# Reading a nanobody interface with acyl-CoA thioesterase

The target was acyl-CoA thioesterase from *Caedibacter taeniospiralis*: MSFTVKIPVRWADTDAYQHVNNSVYFRYFEEVRFQWQEGQLRFKQWTKAHALQFVIASQKADYKKPVTYPNMLKIKQTPLMISNSSFTLAYEITLENDDNVYCTGEVKLVCFDPKTKRPYKMPDDIKSLLENA

The starting nanobody, numbered sequentially along its chain, was: QVQLVESGGGLVQAGGSLRLSCAASGSISNIVRMGWYRQAPGKERELVAAITILGSTGYADSVKGRFTISRDNAKNTVYLQMNSLKPEDTAVYYCNFLVDDISAYDNGVIHYWGKGTPVTVSS

Predicted structure:
């Protein structure tokens, strides 16, 4: 199975009409990325050892159906592109009990070395981990 | 058992075009991404273009604007339209299907690979 995370919609995520605010979806994508990283010891050790940052170069979301509170999201992550210093992940949001697509997203991240202020080339083993993200 | 069959490679002059095709034999479910990789002699294999089952596309910077990936939903077929070809595009091009591993207990995927189709761009 592709990497999939369940995230509860919080009351604070919604606007006055009880629909999840469009900007909150990017925080859901970020949560999925962090949960993936928590399961990847090699990735965590590598980023810490080199004091690296992953900077968002671009992101987008397509809103298909509004999400309401309360609900449990099911968010699927798929690797779309992997380059020497960047990668793009695709996202699909369904609900725990509803396989209809509510939102899709893409996030492009650049591996960045804050000491040199330049992109950092990812080792082959790290790129291989991302092929299965 | 699934086999990926590539076609459309060959020799072409710089500035020309080729269209690569890749079809899976047999029935496939749970495809999440299809893509094209390439490998030139002495170089690492690189992902050139990818398309998700939902239609999102990605391209390597070196081919963006010149190559177009597409799929045929009915046939489990992926295409790569390669325009304005340059000598540096010379490589063996490999089709790849990324499939959810339904036998995996956790977050597992399977990569299916074609045998490759050579593309040579002469100056």
């Amino acid at each position: 199975m592709s990497f999939t995370v369940k995230i509860p919609v919080r009351w604070a995520d919604t606007d006055a009409y009880q629909h999840v605010n469009n900007s909150v979806y990017f925080r859901y994508f970020e949560e999925v990325r962090f949960q993936w990283q928590e399961g990847q010891l090699r990735f965590k050790q590598w980023t810490k050892a080199h004091a690296l940052q992953f900077v968002i170069a671009s992101q987008k979301a397509d809103y298909k159906k509004p999400v309401t509170y309360p609900n449990m999201l099911k968010i699927k992550q798929t690797p779309l592109m992997i380059s020497n210093s960047s990668f793009t992940l695709a996202y699909e949001i369904t609900l725990e009990n509803d396989d209809n697509v509510y939102c899709t997203g893409e996030v492009k991240l650049v591996c960045f070395d804050p000491k040199t202020k330049r992109p950092y080339k990812m080792p082959d083993d790290i790129k291989s981990l991302l092929e299965n993200a | 058992q699934v086999q990926l069959v590539e076609s459309g490679g060959g020799l072409v002059q710089a500035g020309g075009s080729l269209r690569l095709s890749c079809a899976a034999s047999g029935s496939i479910s749970n495809i999440v991404r299809m893509g094209w990789y390439r490998q030139a002699p002495g170089k690492e294999r690189e992902l050139v273009a990818a398309i998700t089952i939902l239609g999102s596309t990605g391209y390597a910077d070196s081919v963006k604007g010149r190559f177009t990936i597409s799929r045929d939903n009915a046939k489990n077929t992926v295409y790569l339209q390669m325009n304005s070809l340059k000598p540096e595009d010379t490589a063996v091009y490999y089709c790849n299907f990324l499939v959810d591993d339904i036998s995996a207990y956790d977050n597992g995927v399977i990569h299916y690979w074609g045998k490759g189709t050579p593309v040579t761009v002469s100056s």

All structures and binding changes here were predicted by computation, not observed in experiments.

## CDR loops along the target's strands and N-terminus

The first mutant was S56H+G58L+D100Y+V109Q. Binder Ser56 had hydrogen-bonded to target Glu106, Gly58 had grazed target Leu80 and Met81, Asp100 had engaged target Met1, Ser2 and Lys76, and Val109 had rested against target Asn132. The model said the combination greatly weakened the interface. It could not place the mutant reliably, so no single mutation could be blamed, and the starting design remained the current lead.

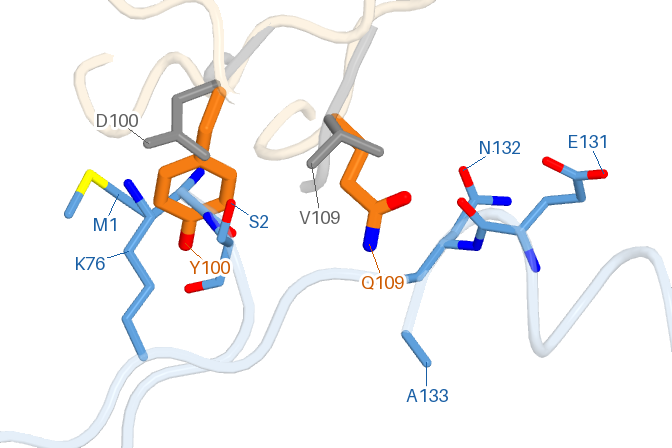
D100Y and V109Q overlaid on the earlier pose near target Met1, Ser2, Lys76 and Asn132, with old side chains gray, new ones orange and target residues blue. In every panel, a dashed line is a polar contact in that particular model; the description keeps to bonds found in a majority of the models.

S56A removed only the hydroxyl that had bonded to target Glu106. Under this mutation, interaction was predicted to be favoured, and it became the current lead. Ala56 lightly brushed target Leu80 and Glu106. Perhaps the hydrogen bond had not repaid the cost of stripping water from its partners.

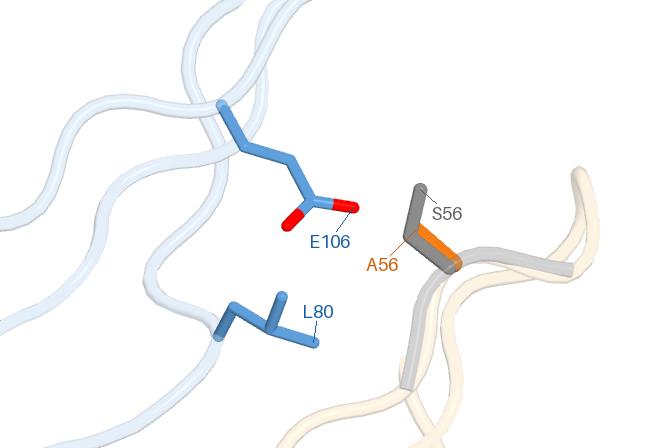
S56A beside target Leu80 and Glu106.

Next came V32L+I53P+T57I+N107G. Binder Val32 had leaned on target Lys76, Ile53 had lacked a steady partner, Thr57 had grazed target Leu80 and Glu106, and Asn107 had brushed target Met1. Binding was expected to increase, and all four mutations were carried forward. Leu32 reached target Ser2 as well as Lys76, and Gly107 formed a backbone hydrogen bond with target Met1, while Pro53 and Ile57 made little or no contact. Binder Ala56 settled against target Leu80 and His111 bonded to the backbone of target Glu131, although Asp100 lost its salt bridge to target Lys76. The gains plausibly outweighed that loss, but the credit belonged to the set.

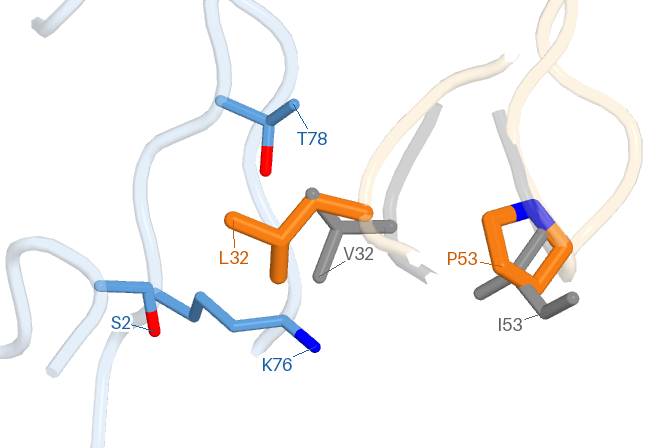
V32L and I53P with target Ser2, Lys76 and Thr78.

In Y59M+L98K+G107V+H111L, the old binder residues had respectively grazed target Met81, covered Pro79, bonded to Met1, and bonded to Glu131 and Asn132. This mutant was modelled to bind far more loosely. Lys98 traded target Pro79 for a hydrogen bond to the Glu131 backbone, Val107 and Leu111 lacked their predecessors' hydrogen bonds, and binder Tyr37, Asp101 and Val109 also lost contacts. The new bond probably could not offset such widespread losses.

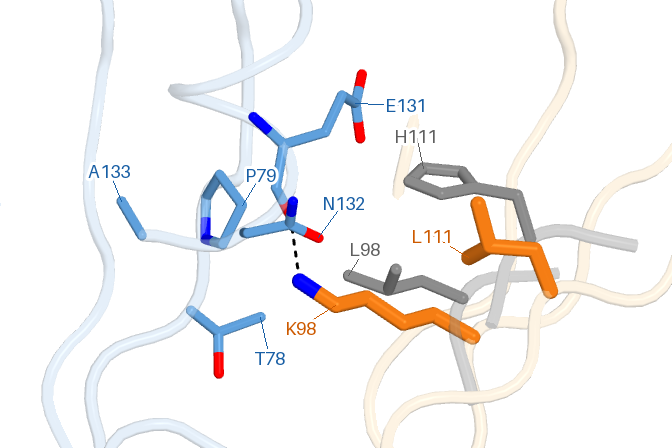
L98K and H111L near target Pro79, Glu131 and Asn132.

L54R+G58E+G107D+G108S replaced binder Leu54, which had lain against target Glu92 and Val101, Gly58 beside target Leu80 and Met81, and the glycines bonded to the backbone of target Met1. The model indicated a much weaker interface. It gave no dependable arrangement, though losing glycines, which allow unusual backbone angles, may have strained the loops.

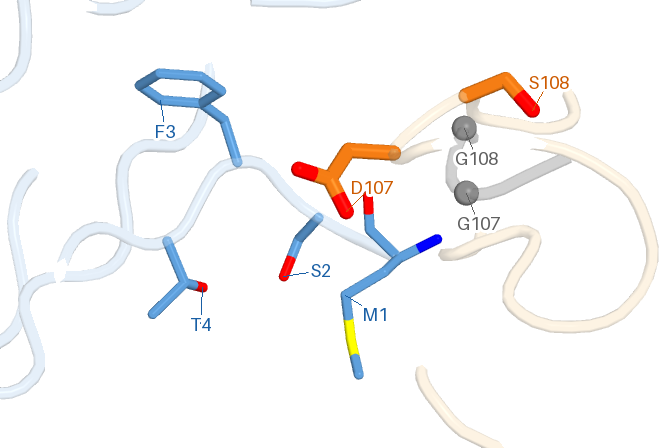
G107D and G108S overlaid on the earlier pose beside target Met1 through Thr4.

D100E lengthened a binder side chain that had touched and hydrogen-bonded to target Met1 and Ser2. Interaction was predicted to be essentially unaffected, and the current lead kept Asp100. Glu100 retained the packing and the bond to the backbone of target Ser2, which apparently sufficed.

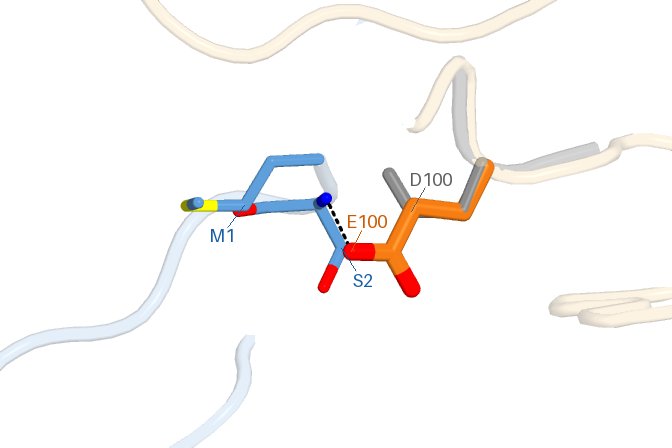
D100E beside target Met1 and Ser2.

## Around target Pro79, Leu80 and Met1

I57P changed a binder residue that had only skimmed target Leu80. Binding was expected to fall sharply relative to the current lead. Pro57 remained peripheral, but binder Ala56, Leu98 and Asp100 lost contacts with target Leu80, Pro79 and Ser2, respectively. Proline restricts the backbone, so it may have reshaped CDR2 and shifted the whole binder.

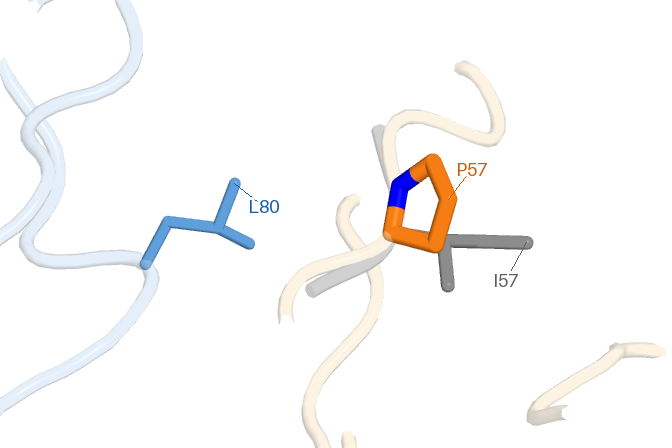
I57P beside target Leu80.

A50L+Y59R+D101Y+G108R altered binder Ala50, which had sat against target Leu80, Tyr59 at the edge of target Met81, and Asp101 and Gly108, both backbone partners of target Met1. The mutant was computed to bind much more loosely. No trustworthy complex emerged, and crowding by the larger side chains was only one possible cause.

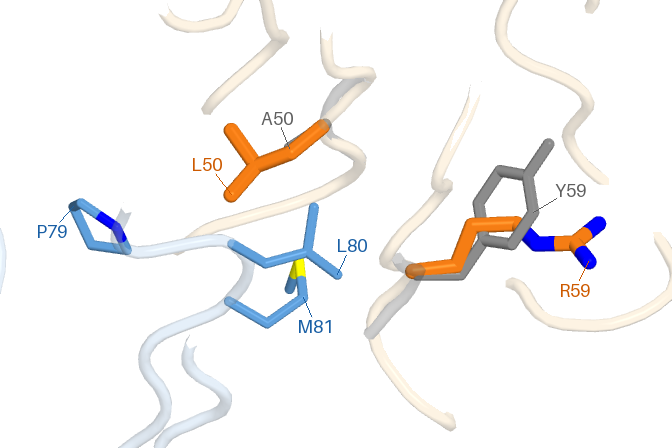
A50L and Y59R overlaid on the earlier pose near target Pro79, Leu80 and Met81.

G108D alone added an acidic side chain where the binder's backbone had bonded to target Met1. According to the model, it weakened the interface severely. The bond survived, so the contacts did not explain the result; the loop may have needed glycine's flexibility.

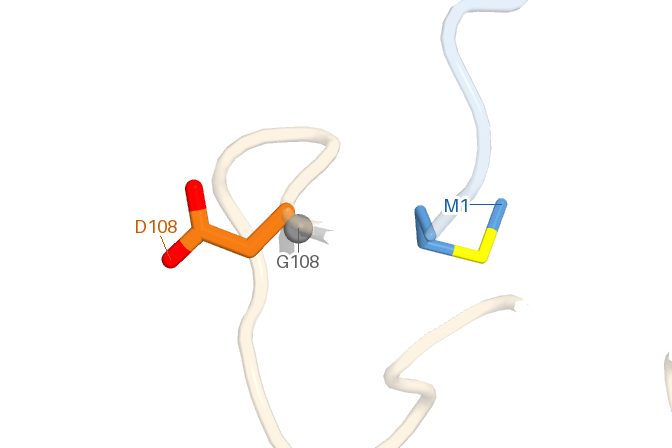
G108D beside target Met1.

R33P+L98S+G107R+G108Y followed. Binder Arg33 had bonded to the backbone of target Pro79, lain along Leu80 and formed a salt bridge with Glu131. Binder Leu98 had covered target Pro79, and both glycines had bonded to target Met1. Interaction was predicted to be strongly disfavoured. The binder found no reliable placement, plausibly because several anchors changed at once.

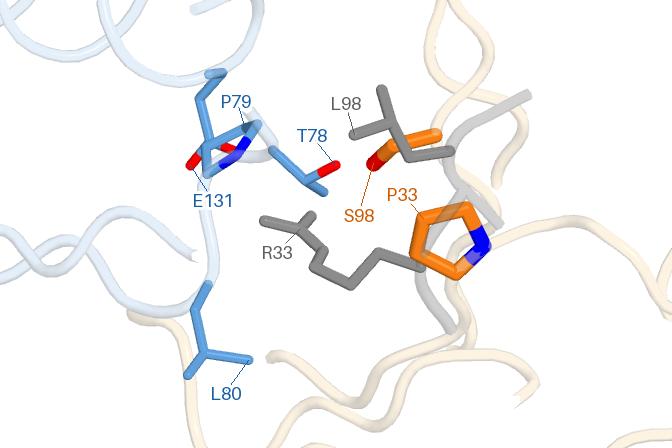
R33P and L98S overlaid on the earlier pose near target Pro79, Leu80 and Glu131.

## CDR1 beside target Ser2 and Lys76

L32I moved the branch point of a binder side chain that had nestled against target Ser2 and Lys76. Binding was expected to decrease relative to the current lead. Ile32 kept target Ser2 but met Thr78 instead of Lys76, suggesting that shape mattered even at identical size.

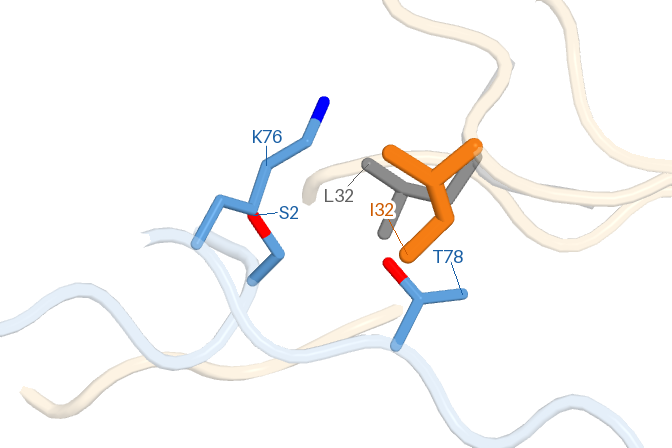
L32I with target Ser2, Lys76 and Thr78.

L32Y put an aromatic ring at that same contact with target Ser2 and Lys76. The binder was modelled to hold the target far more loosely. It could not be positioned with confidence, perhaps because the ring was too bulky for a space that suited leucine.

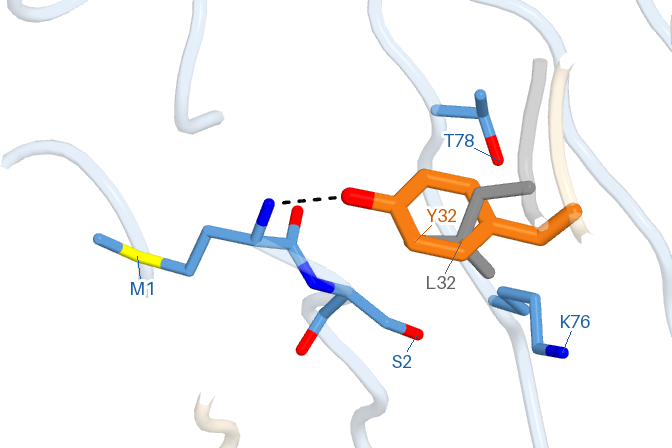
L32Y with target Met1, Ser2, Lys76 and Thr78.

## The CDR2 face and the CDR3 rim

L54K introduced a positive charge where binder Leu54 had contacted target Glu92 and Val101. The model reported a greatly weakened interface. Lys54 still touched target Glu92, without a salt bridge, but lost Val101, and binder His111 lost its bond to target Glu131. Hydrophobic packing seemed more valuable here than a nearby opposite charge.

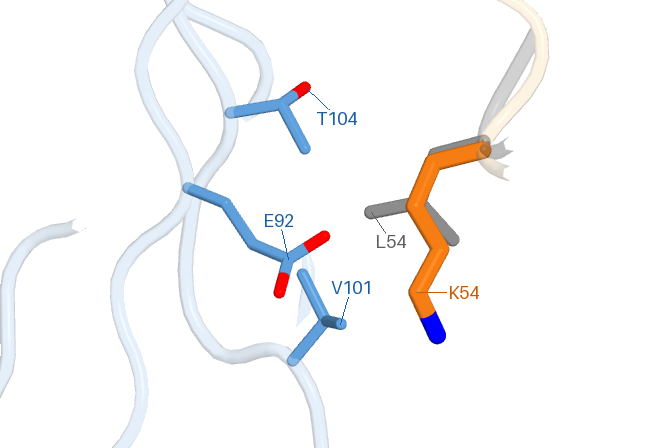
L54K with target Glu92, Val101 and Thr104.

T52F+L54Y+A56V+G58W enlarged four binder residues. Thr52 and Gly58 had grazed target Leu80, Ala56 had pressed against it, and Leu54 had met target Glu92 and Val101. Interaction was predicted to be heavily disfavoured. No convincing complex formed, possibly because this face lacked room for the added bulk.

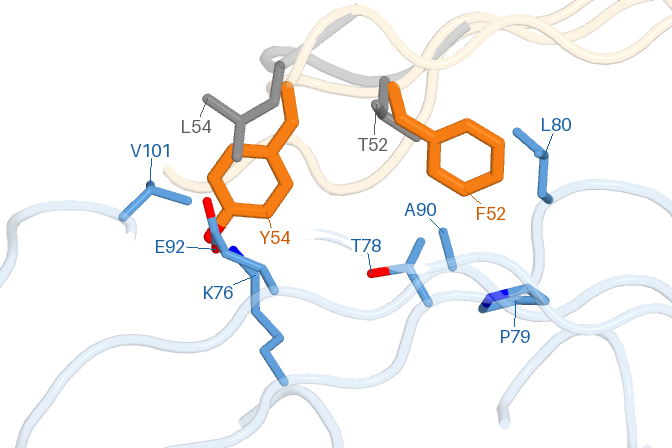
L54Y and T52F overlaid on the earlier pose near target Leu80, Glu92 and Val101.

Y59F removed the hydroxyl from a binder ring that had brushed target Met81. Binding was expected to stay about level, and the current lead kept Tyr59. Phe59 made the same faint contact, suggesting that the hydroxyl contributed little.

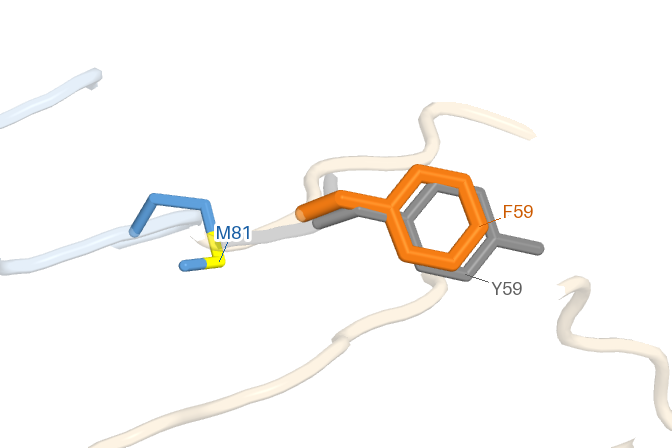
Y59F beside target Met81.

A50E placed an acid where the binder's methyl group had met target Leu80. The mutant was computed to bind far more loosely. No reliable structure resulted, but a longer, charged side chain would probably fit poorly against leucine.

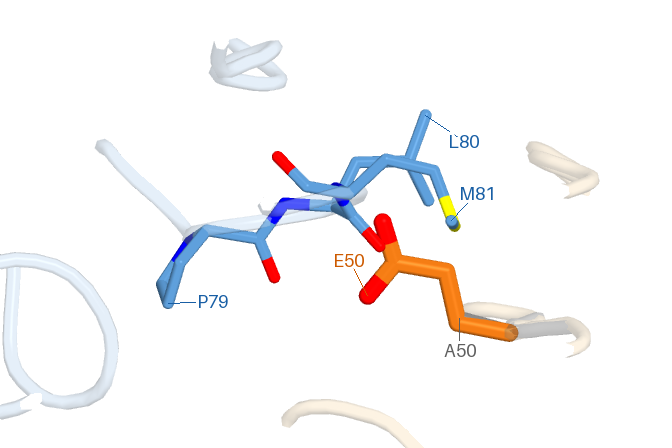
A50E overlaid on the earlier pose near target Pro79, Leu80 and Met81.

D106T removed a charge from a binder residue with no steady target partner. The model said it strengthened the interface, and it became the current lead. Thr106 had no steady partner either, so direct contacts did not explain the gain.

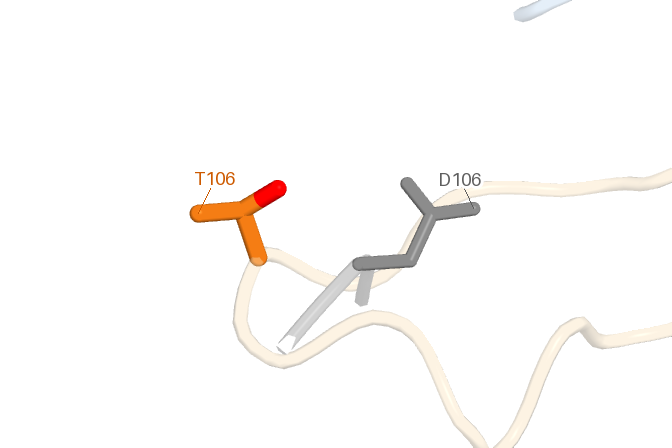
D106T, with the old binder overlaid on the new pose and no target residue close enough to draw.

## The whole interface

The best design carried V32L+I53P+S56A+T57I+D106T+N107G and was predicted to bind far better than the start, with a confidently modelled interface.

Its sequence was: QVQLVESGGGLVQAGGSLRLSCAASGSISNILRMGWYRQAPGKERELVAAITPLGAIGYADSVKGRFTISRDNAKNTVYLQMNSLKPEDTAVYYCNFLVDDISAYTGGVIHYWGKGTPVTVSS

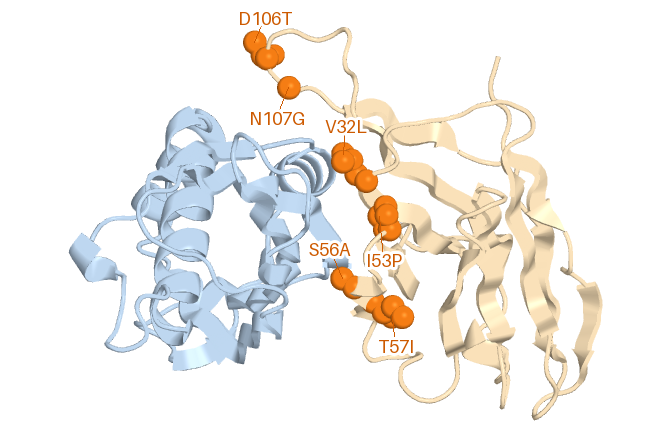
The final complex, with the target pale blue, the binder pale orange and side chains differing from the start as orange spheres.

The predictions favoured nonpolar cover for target Pro79, Leu80 and Met81, supplied by binder Leu98, small alanines at 50 and 56, and Leu47. Leucine was preferred on the flanks, at binder positions 32 and 54. Polar contacts completed the site: binder Arg33 with the backbone of target Pro79, Glu44 with target Lys127, His111 with target Glu131 and Asn132, and either acid at position 100 with target Ser2.

They also favoured threonine over aspartate at binder position 106 and keeping Gly107 and Gly108, although the bonds to target Met1 were not among the final model's contacts. The changes to avoid in the binder were glutamate at 50, lysine at 54, proline at 57, aspartate at 108, isoleucine or tyrosine at 32, and several bulky additions to CDR2 at once.